# Minibinder mutations against T6SS immunity protein Tdi1

The target is T6SS immunity protein Tdi1 C-terminal domain-containing protein.

Target sequence: MTRTIGIDFSFTHPVDVSDTVHTLIKGGMTPLCDGALLYLIDEDGLFNWQKTSPSTLAEVLTEMGNRRWADRTVGMSLLFPGAERDFGGDLLFHPGRTCLSYAITINAKRLPNSIFCDMGWYLQRLVPSLEPLGLSEVETQDSP

Starting binder: DSLRMRIEFDEDGNITFLEITYYRSDDDGDEYLRLIIDFKNGKVKFDDEENDEIESLLDFVFR

The predicted pose of the binder on its target:
Amino acid sequence: MTRTIGIDFSFTHPVDVSDTVHTLIKGGMTPLCDGALLYLIDEDGLFNWQKTSPSTLAEVLTEMGNRRWADRTVGMSLLFPGAERDFGGDLLFHPGRTCLSYAITINAKRLPNSIFCDMGWYLQRLVPSLEPLGLSEVETQDSP
Amino acid sequence: DSLRMRIEFDEDGNITFLEITYYRSDDDGDEYLRLIIDFKNGKVKFDDEENDEIESLLDFVFR
């Protein structure tokens, strides 16, 4: 029913959570989702996302990067600002921090007259920001 | 229909490998198409050059 659309990034060494998110924000993404921050620290495998004030961004990123969560998935919703609506999805930092996933779950930008997401659009904006962090592999998926 | 892509980079940020995989299933049957470019070894493999969806995938890669 809903397509699975996402991008997996692999790095030659662990990335820093706060540095990565700030680099993506500098590259044009926003952590604001309808006026709030949506983030994940997956303590128990239930993937319970949290909502908090935008003013707490620095504290949230510091806690997500805390070494006590190094073996857990942490994440934050990050969007691209749009003229009519924002679009994008969820950025996940996997245990060990050498793999990230960006799930495209909100208003996916599609190729004209196509069922497929315009994955190149996302890659043009994500890869330049992530490459300096040691990016070694990218894998995209767009499937039923 | 599904579309997957895998890209590998060297330490300087150059693309060294590209794989694009397209799968289509309809009432007439299934179709599986794969384009592989290995930039390190100068090799290109394409399972079906007659597939119009590969042109769309190449536009995605090289736009």

All structures and binding effects here are computed and would need experiments to confirm them.

## M5->N + F9->L + E53->D

The template, meaning the best design so far, is initially the starting binder. On its first strand, M5 pairs backbones with target T140 and F9 with target S136. F9 also touches target V127, L135 and V138, while helix residue E53 has no steady contact.

From what the model says, these mutations likely diminish binding greatly. No reliable complex emerges. Leucine may underfill the hydrophobic site around F9, though any of the three could be responsible.

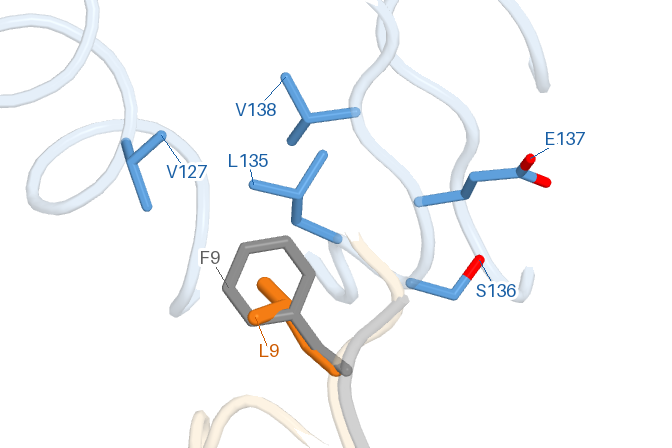
F9->L beside target V127, L135 and V138, with the old side chain gray, the new one orange and target residues blue. Throughout, dashed lines are the polar contacts of just the one model drawn; only those that persist from model to model count as bonds in the text.

## S2->R

S2, on the first strand, rests against target S143. The mutant's predicted effect is to reduce binding. Arginine keeps that contact, but binder D1 loses target I115, so the larger side chain may disturb the N-terminus.

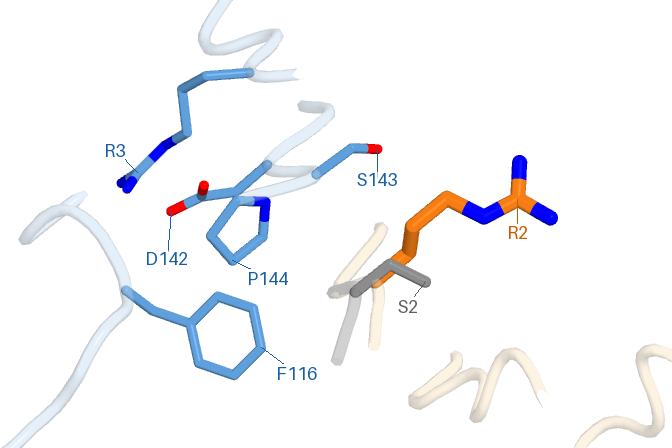
S2->R with target F116, D142 and S143.

## L3->D

First-strand L3 lies against target F116 and pairs backbones with target D142. With aspartate, the binder is expected to bind less tightly. Both contacts persist and others appear, but binder D1 and Y22 lose target I115 and F116, respectively. A carboxylate probably suits this hydrophobic patch poorly.

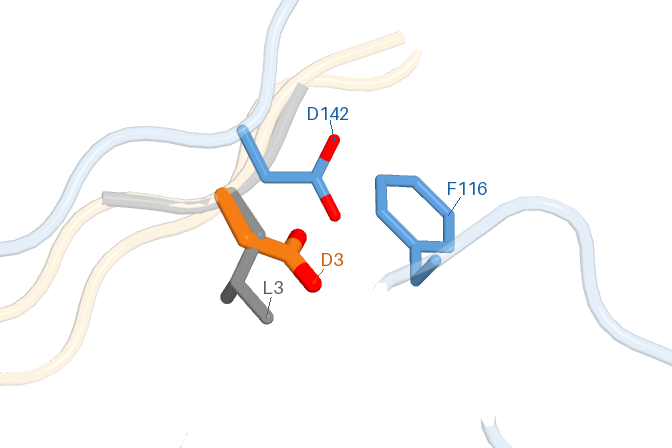
L3->D with target F116 and D142.

## I54->V

Helix residue I54, which has no steady target contact, becomes valine. The computed outcome is essentially no change. Valine also stays off the target, and new helix contacts with target L111, F116 and D118 bring no clear benefit, so the template stands.

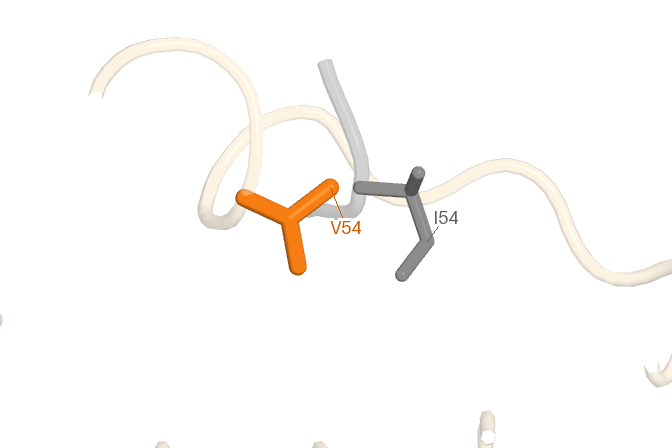
I54->V, with the old binder overlaid on the new pose.

## D1->H + R6->D + D12->N

N-terminal D1 touches target I115 and F116, and its backbone hydrogen-bonds to target R3. First-strand R6 forms a salt bridge with target E137, and loop residue D12 grazes target E131.

Relative to the template, predicted binding deteriorates sharply. The model cannot place the binder reliably. Repulsion between binder D6 and target E137 is plausible, but is not tested alone.

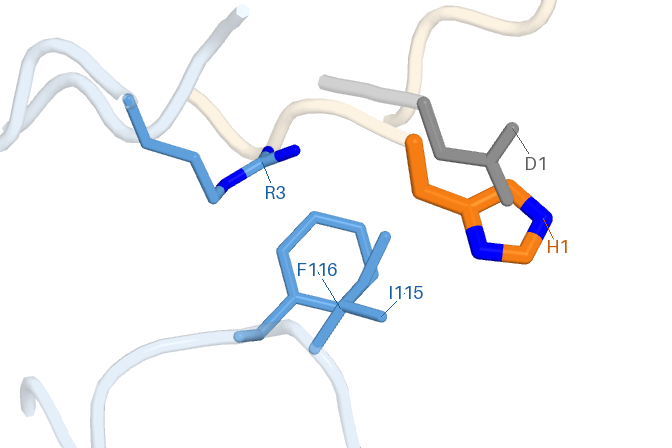
D1->H overlaid on the template's pose, with target R3, I115 and F116.

## M5->S

M5 holds target T140 through backbone hydrogen bonds. The serine mutant is predicted to gain a great deal of affinity, and becomes the template.

Serine keeps those bonds and adds a side-chain hydrogen bond to target T140. Binder E53 now touches target L111 and F116 and hydrogen-bonds to target S114, although binder R6 loses its salt bridge. The small hydroxyl side chain probably reinforces the strand pairing while leaving room for the helix to settle.

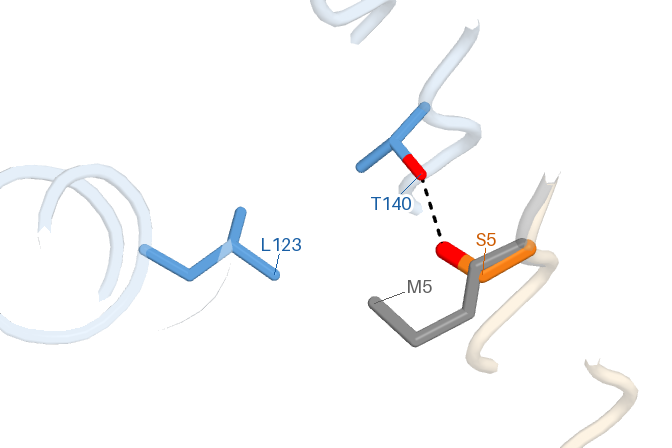
M5->S with target L123 and T140.

## R6->K + R24->E + K43->E

R6 now lies along target E137 and E139, while R24 and K43, on the second and fourth strands, lack steady contacts. The model suggests little effect on binding, and the template stays. Lysine keeps both glutamate contacts, as befits a swap that preserves charge, while binder D1 loses target I115 and binder E53 its bond to target S114.

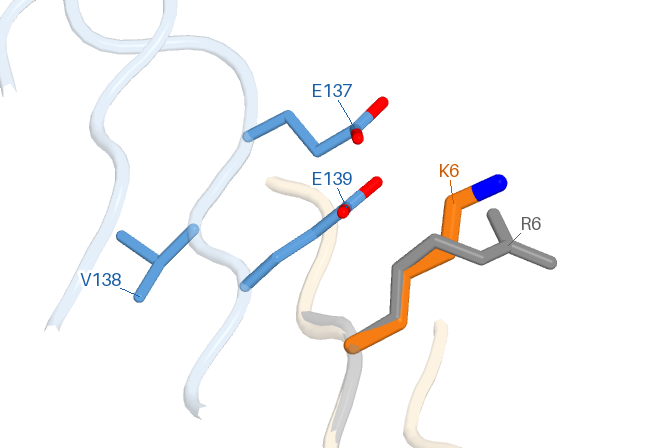
R6->K with target E137, V138 and E139.

## L3->F + L57->A + D59->Y

L3 contacts target F116 and D142. On the helix, L57 meets target M119 and D59 brushes target Q124. What this mutant does to modelled binding is reduce it severely.

F3 retains leucine's contacts and Y59 leans on target Q124, but A57 no longer reaches target M119. That lost hydrophobic contact, or extra bulk at position 3, may be the cost.

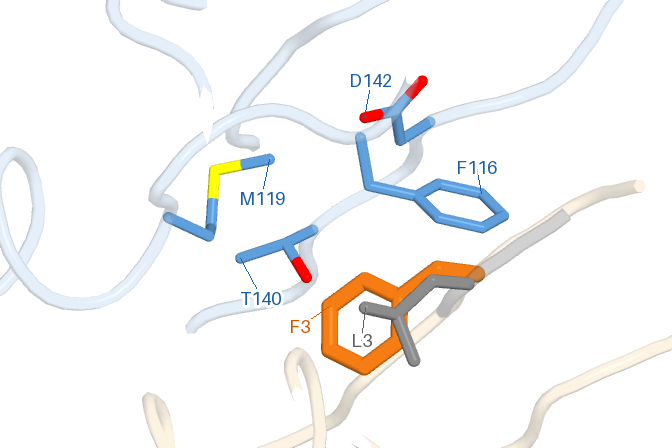
L3->F with target F116, M119 and D142.

## L57->M

L57 sits against target M119. With methionine, binding is expected to be weaker. M57 makes no steady contact, and binder E53 loses target L111, S114 and F116, despite gains at binder R6, D59 and F60. Leucine's particular shape may help seat the helix.

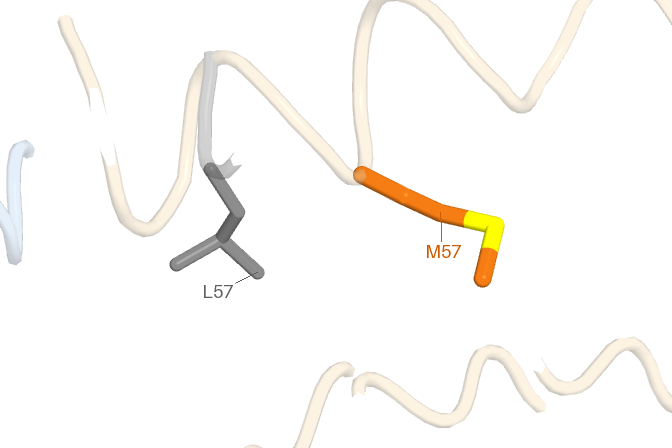
L57->M, with the old binder overlaid on the new pose.

## R4->Q + L57->V + F60->T

First-strand R4 touches target Q141, L57 touches target M119, and helix residue F60 covers target L123, Q124 and V127. The predicted outcome of changing all three is a steep decline.

Q4 keeps its contact, but V57 loses its own, T60 only skims target L111 and C117, and binder E53 disengages. Shrinking two hydrophobic side chains probably unseats the helix.

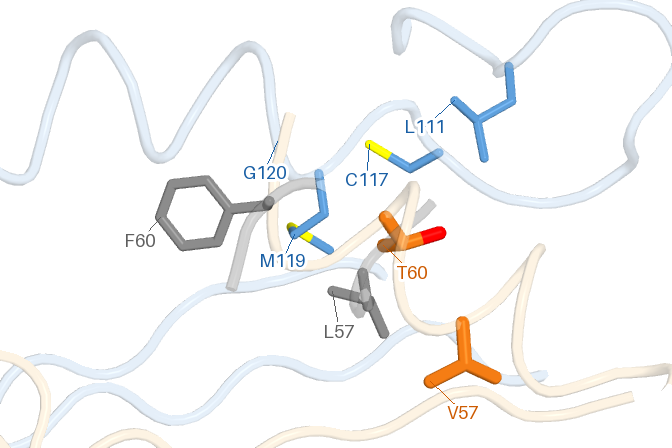
F60->T + L57->V near target L111, C117 and M119, with the old binder overlaid on the new pose.

## L3->P + F9->H + Y22->N

L3 and second-strand Y22 both touch target F116, while F9 sits among target V127, L135 and V138. Compared with the template, computed binding deteriorates greatly. No dependable complex is found. Proline lacks the amide hydrogen used in strand pairing, and the other mutations put polar groups against hydrophobic surface, so each could contribute.

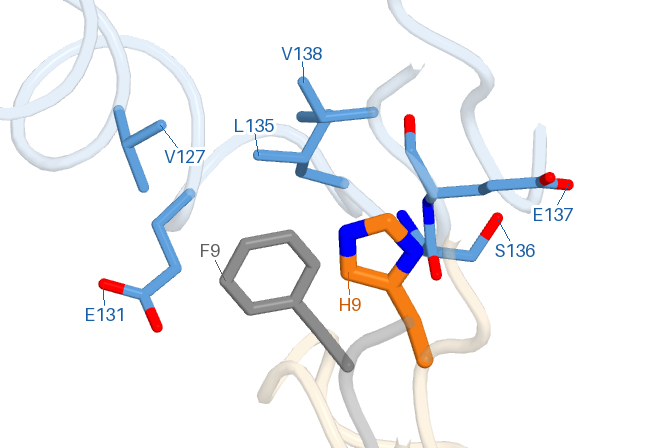
F9->H overlaid on the template's pose, with target V127, L135 and V138.

## D1->N + R6->K + E8->L

D1 contacts target R3, I115 and F116, and R6 contacts target E137 and E139. First-strand E8 sits near the like charge of target E137. This mutant is expected to gain affinity, and becomes the template.

N1 loses the bond to target R3 but adds target P144, K6 keeps only target E139, and L8 rests on target E137. Relief of charge repulsion is a likely contributor, though no mutant isolates it.

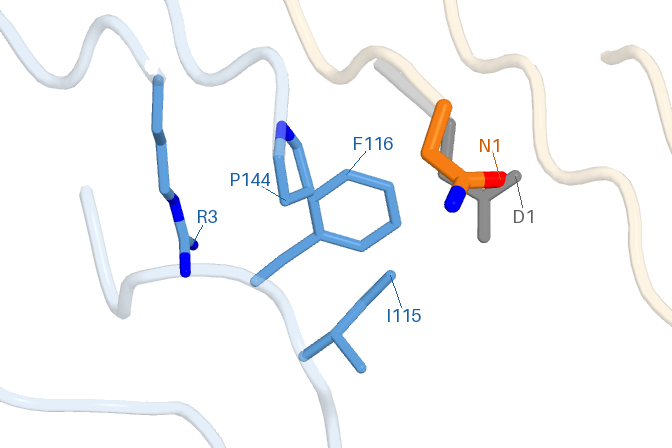
D1->N with target R3, I115, F116 and P144.

## D12->N + G13->S + E53->P

Loop residues D12 and G13 graze target E131. E53 touches target L111 and F116 and hydrogen-bonds to target S114. According to the model, binding likely diminishes greatly.

N12 has no steady contact, S13 meets target E131, and P53 keeps target L111 and F116. The hydrogen bond at position 53 disappears, as does one from binder S56 to the backbone of target W121, which may explain the decline.

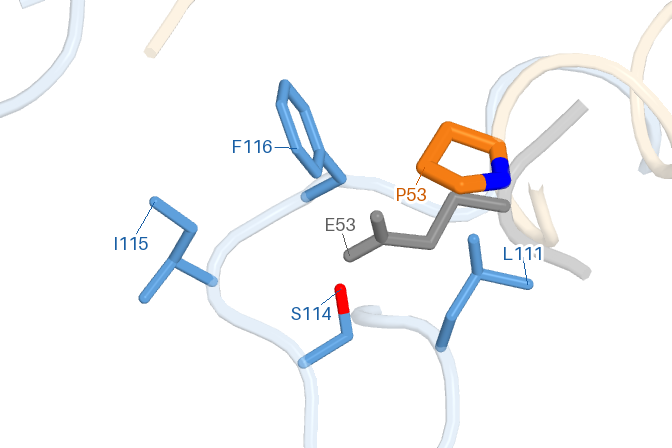
E53->P with target L111, S114, I115 and F116.

## E53->P

E53, the partner of target S114, now changes alone. The predicted effect is to reduce binding greatly. The same hydrogen bonds vanish, so proline suffices without the loop mutations. It cannot replace glutamate's polar contact and may also distort the helix.

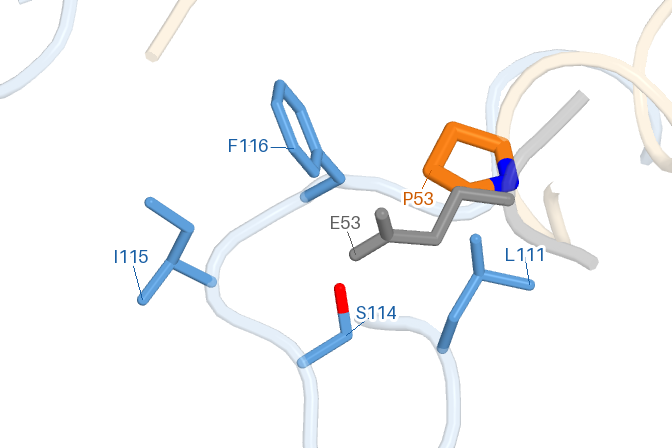
E53->P beside target L111, S114, I115 and F116.

## Y32->F + D47->P + E49->K

Third-strand Y32 and loop residues D47 and E49 have no steady target contacts. With these mutations, the binder is expected to bind more tightly, and all three enter the template.

The new residues also stay off the target, while binder R24 gains target I115. The contacts explain little here; an indirect effect on the fold is possible.

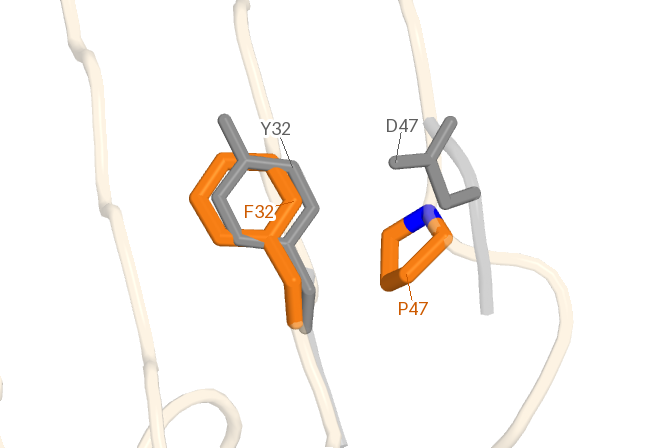
Y32->F + D47->P in the binder.

## N51->D + D52->P + E53->P

Loop residue N51 lacks steady contact, helix residue D52 brushes target L111, and E53 engages target L111, S114 and F116. The modelled outcome for binding is a decline.

None of the new residues holds the target, and binder N1 trades its packing for a backbone bond to target R3. Adjacent prolines may reshape the start of the helix.

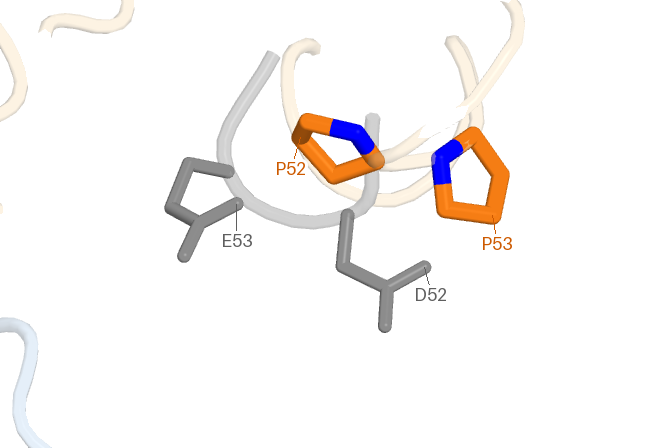
D52->P + E53->P, with the old binder overlaid on the new pose.

## L3->Y + Y23->R + E53->W

L3 contacts target F116 and D142, second-strand Y23 skims target F116, and E53 engages target L111, S114 and F116. Against the template, predicted binding deteriorates severely.

Y3 adds target M119, but R23 has no steady contact and W53 only grazes the target, without the hydrogen bond. Binder N1 and R24 also lose target I115. The larger rings may crowd this region.

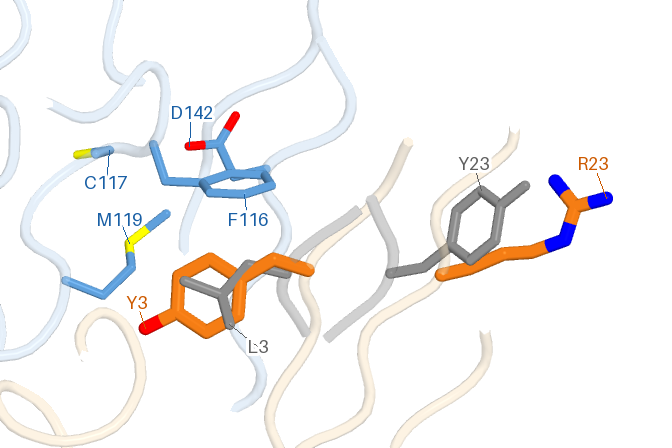
L3->Y + Y23->R with target F116, M119 and D142.

## E53->P on the updated template

E53 still touches target L111 and F116 and bonds to target S114. The mutant is predicted to lose much affinity. Proline keeps the packing but not the bond, and binder N1 and R24 shed contacts with the target's loops. This again suggests that packing alone cannot replace glutamate.

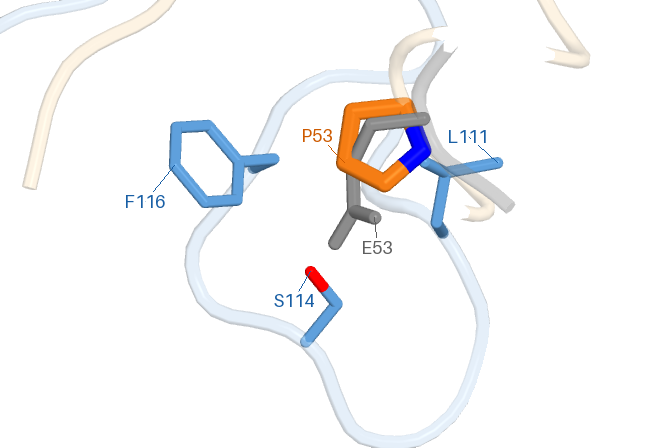
E53->P with target L111, S114 and F116.

## L18->A

Second-strand L18 has no steady target contact. From what the model says, alanine likely leaves binding about the same, and it is not carried forward. A18 also stays off the interface, which probably explains the tolerance.

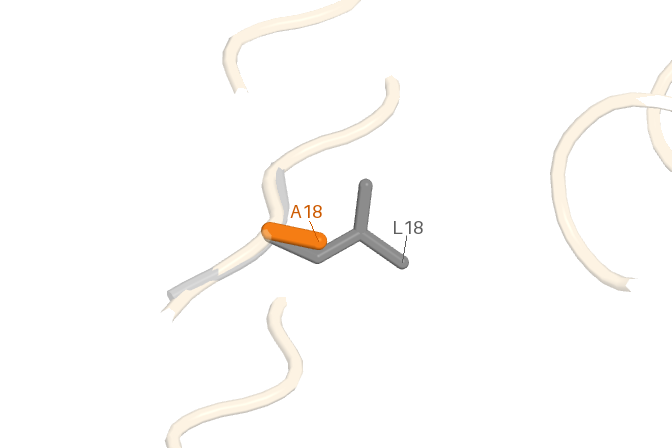
L18->A in the binder.

## The resulting design

The best design carries D1->N + M5->S + R6->K + E8->L + Y32->F + D47->P + E49->K. It is predicted to bind far better than the starting binder, with a confidently modelled interface.

Final sequence: NSLRSKILFDEDGNITFLEITYYRSDDDGDEFLRLIIDFKNGKVKFPDKENDEIESLLDFVFR

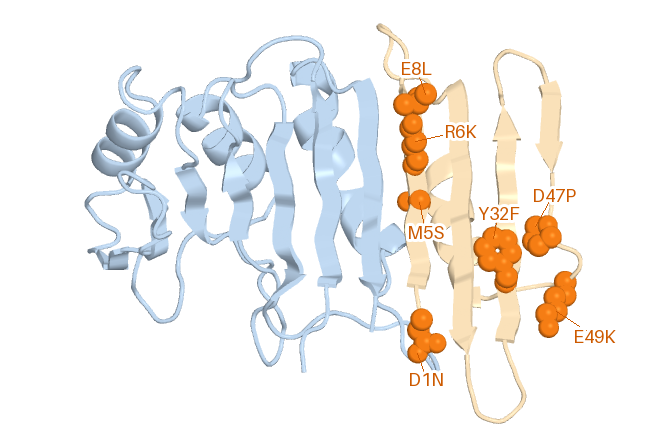
The whole final complex, with the target pale blue, the binder pale orange and side chains that differ from the start as orange spheres.

## What the target wants

The predictions favor a binder strand whose positions 3, 5, 7 and 9 pair backbones with target D142, T140, V138 and S136. Serine at 5, hydrogen-bonding to target T140, is the clearest single gain. The favored strand also has leucine at 3 against target F116 and phenylalanine at 9 among target V127, L135 and V138. Lysine at 6 and leucine at 8 face target E139 and E137, and asparagine at 1 meets target I115, F116 and P144, though these three are supported only as a group.

On the helix, the predictions favor glutamate at 53 for target S114, leucine at 57 for target M119, and phenylalanine at 60 over target L123, Q124 and V127. Binder S56 adds a hydrogen bond to target D118.

Single mutants argue against arginine at 2, aspartate at 3, proline at 53 and methionine at 57. Combined mutants suggest, less firmly, avoiding proline or aromatic rings at 3, an acid at 6, tryptophan at 53, and smaller side chains at 9, 57 and 60.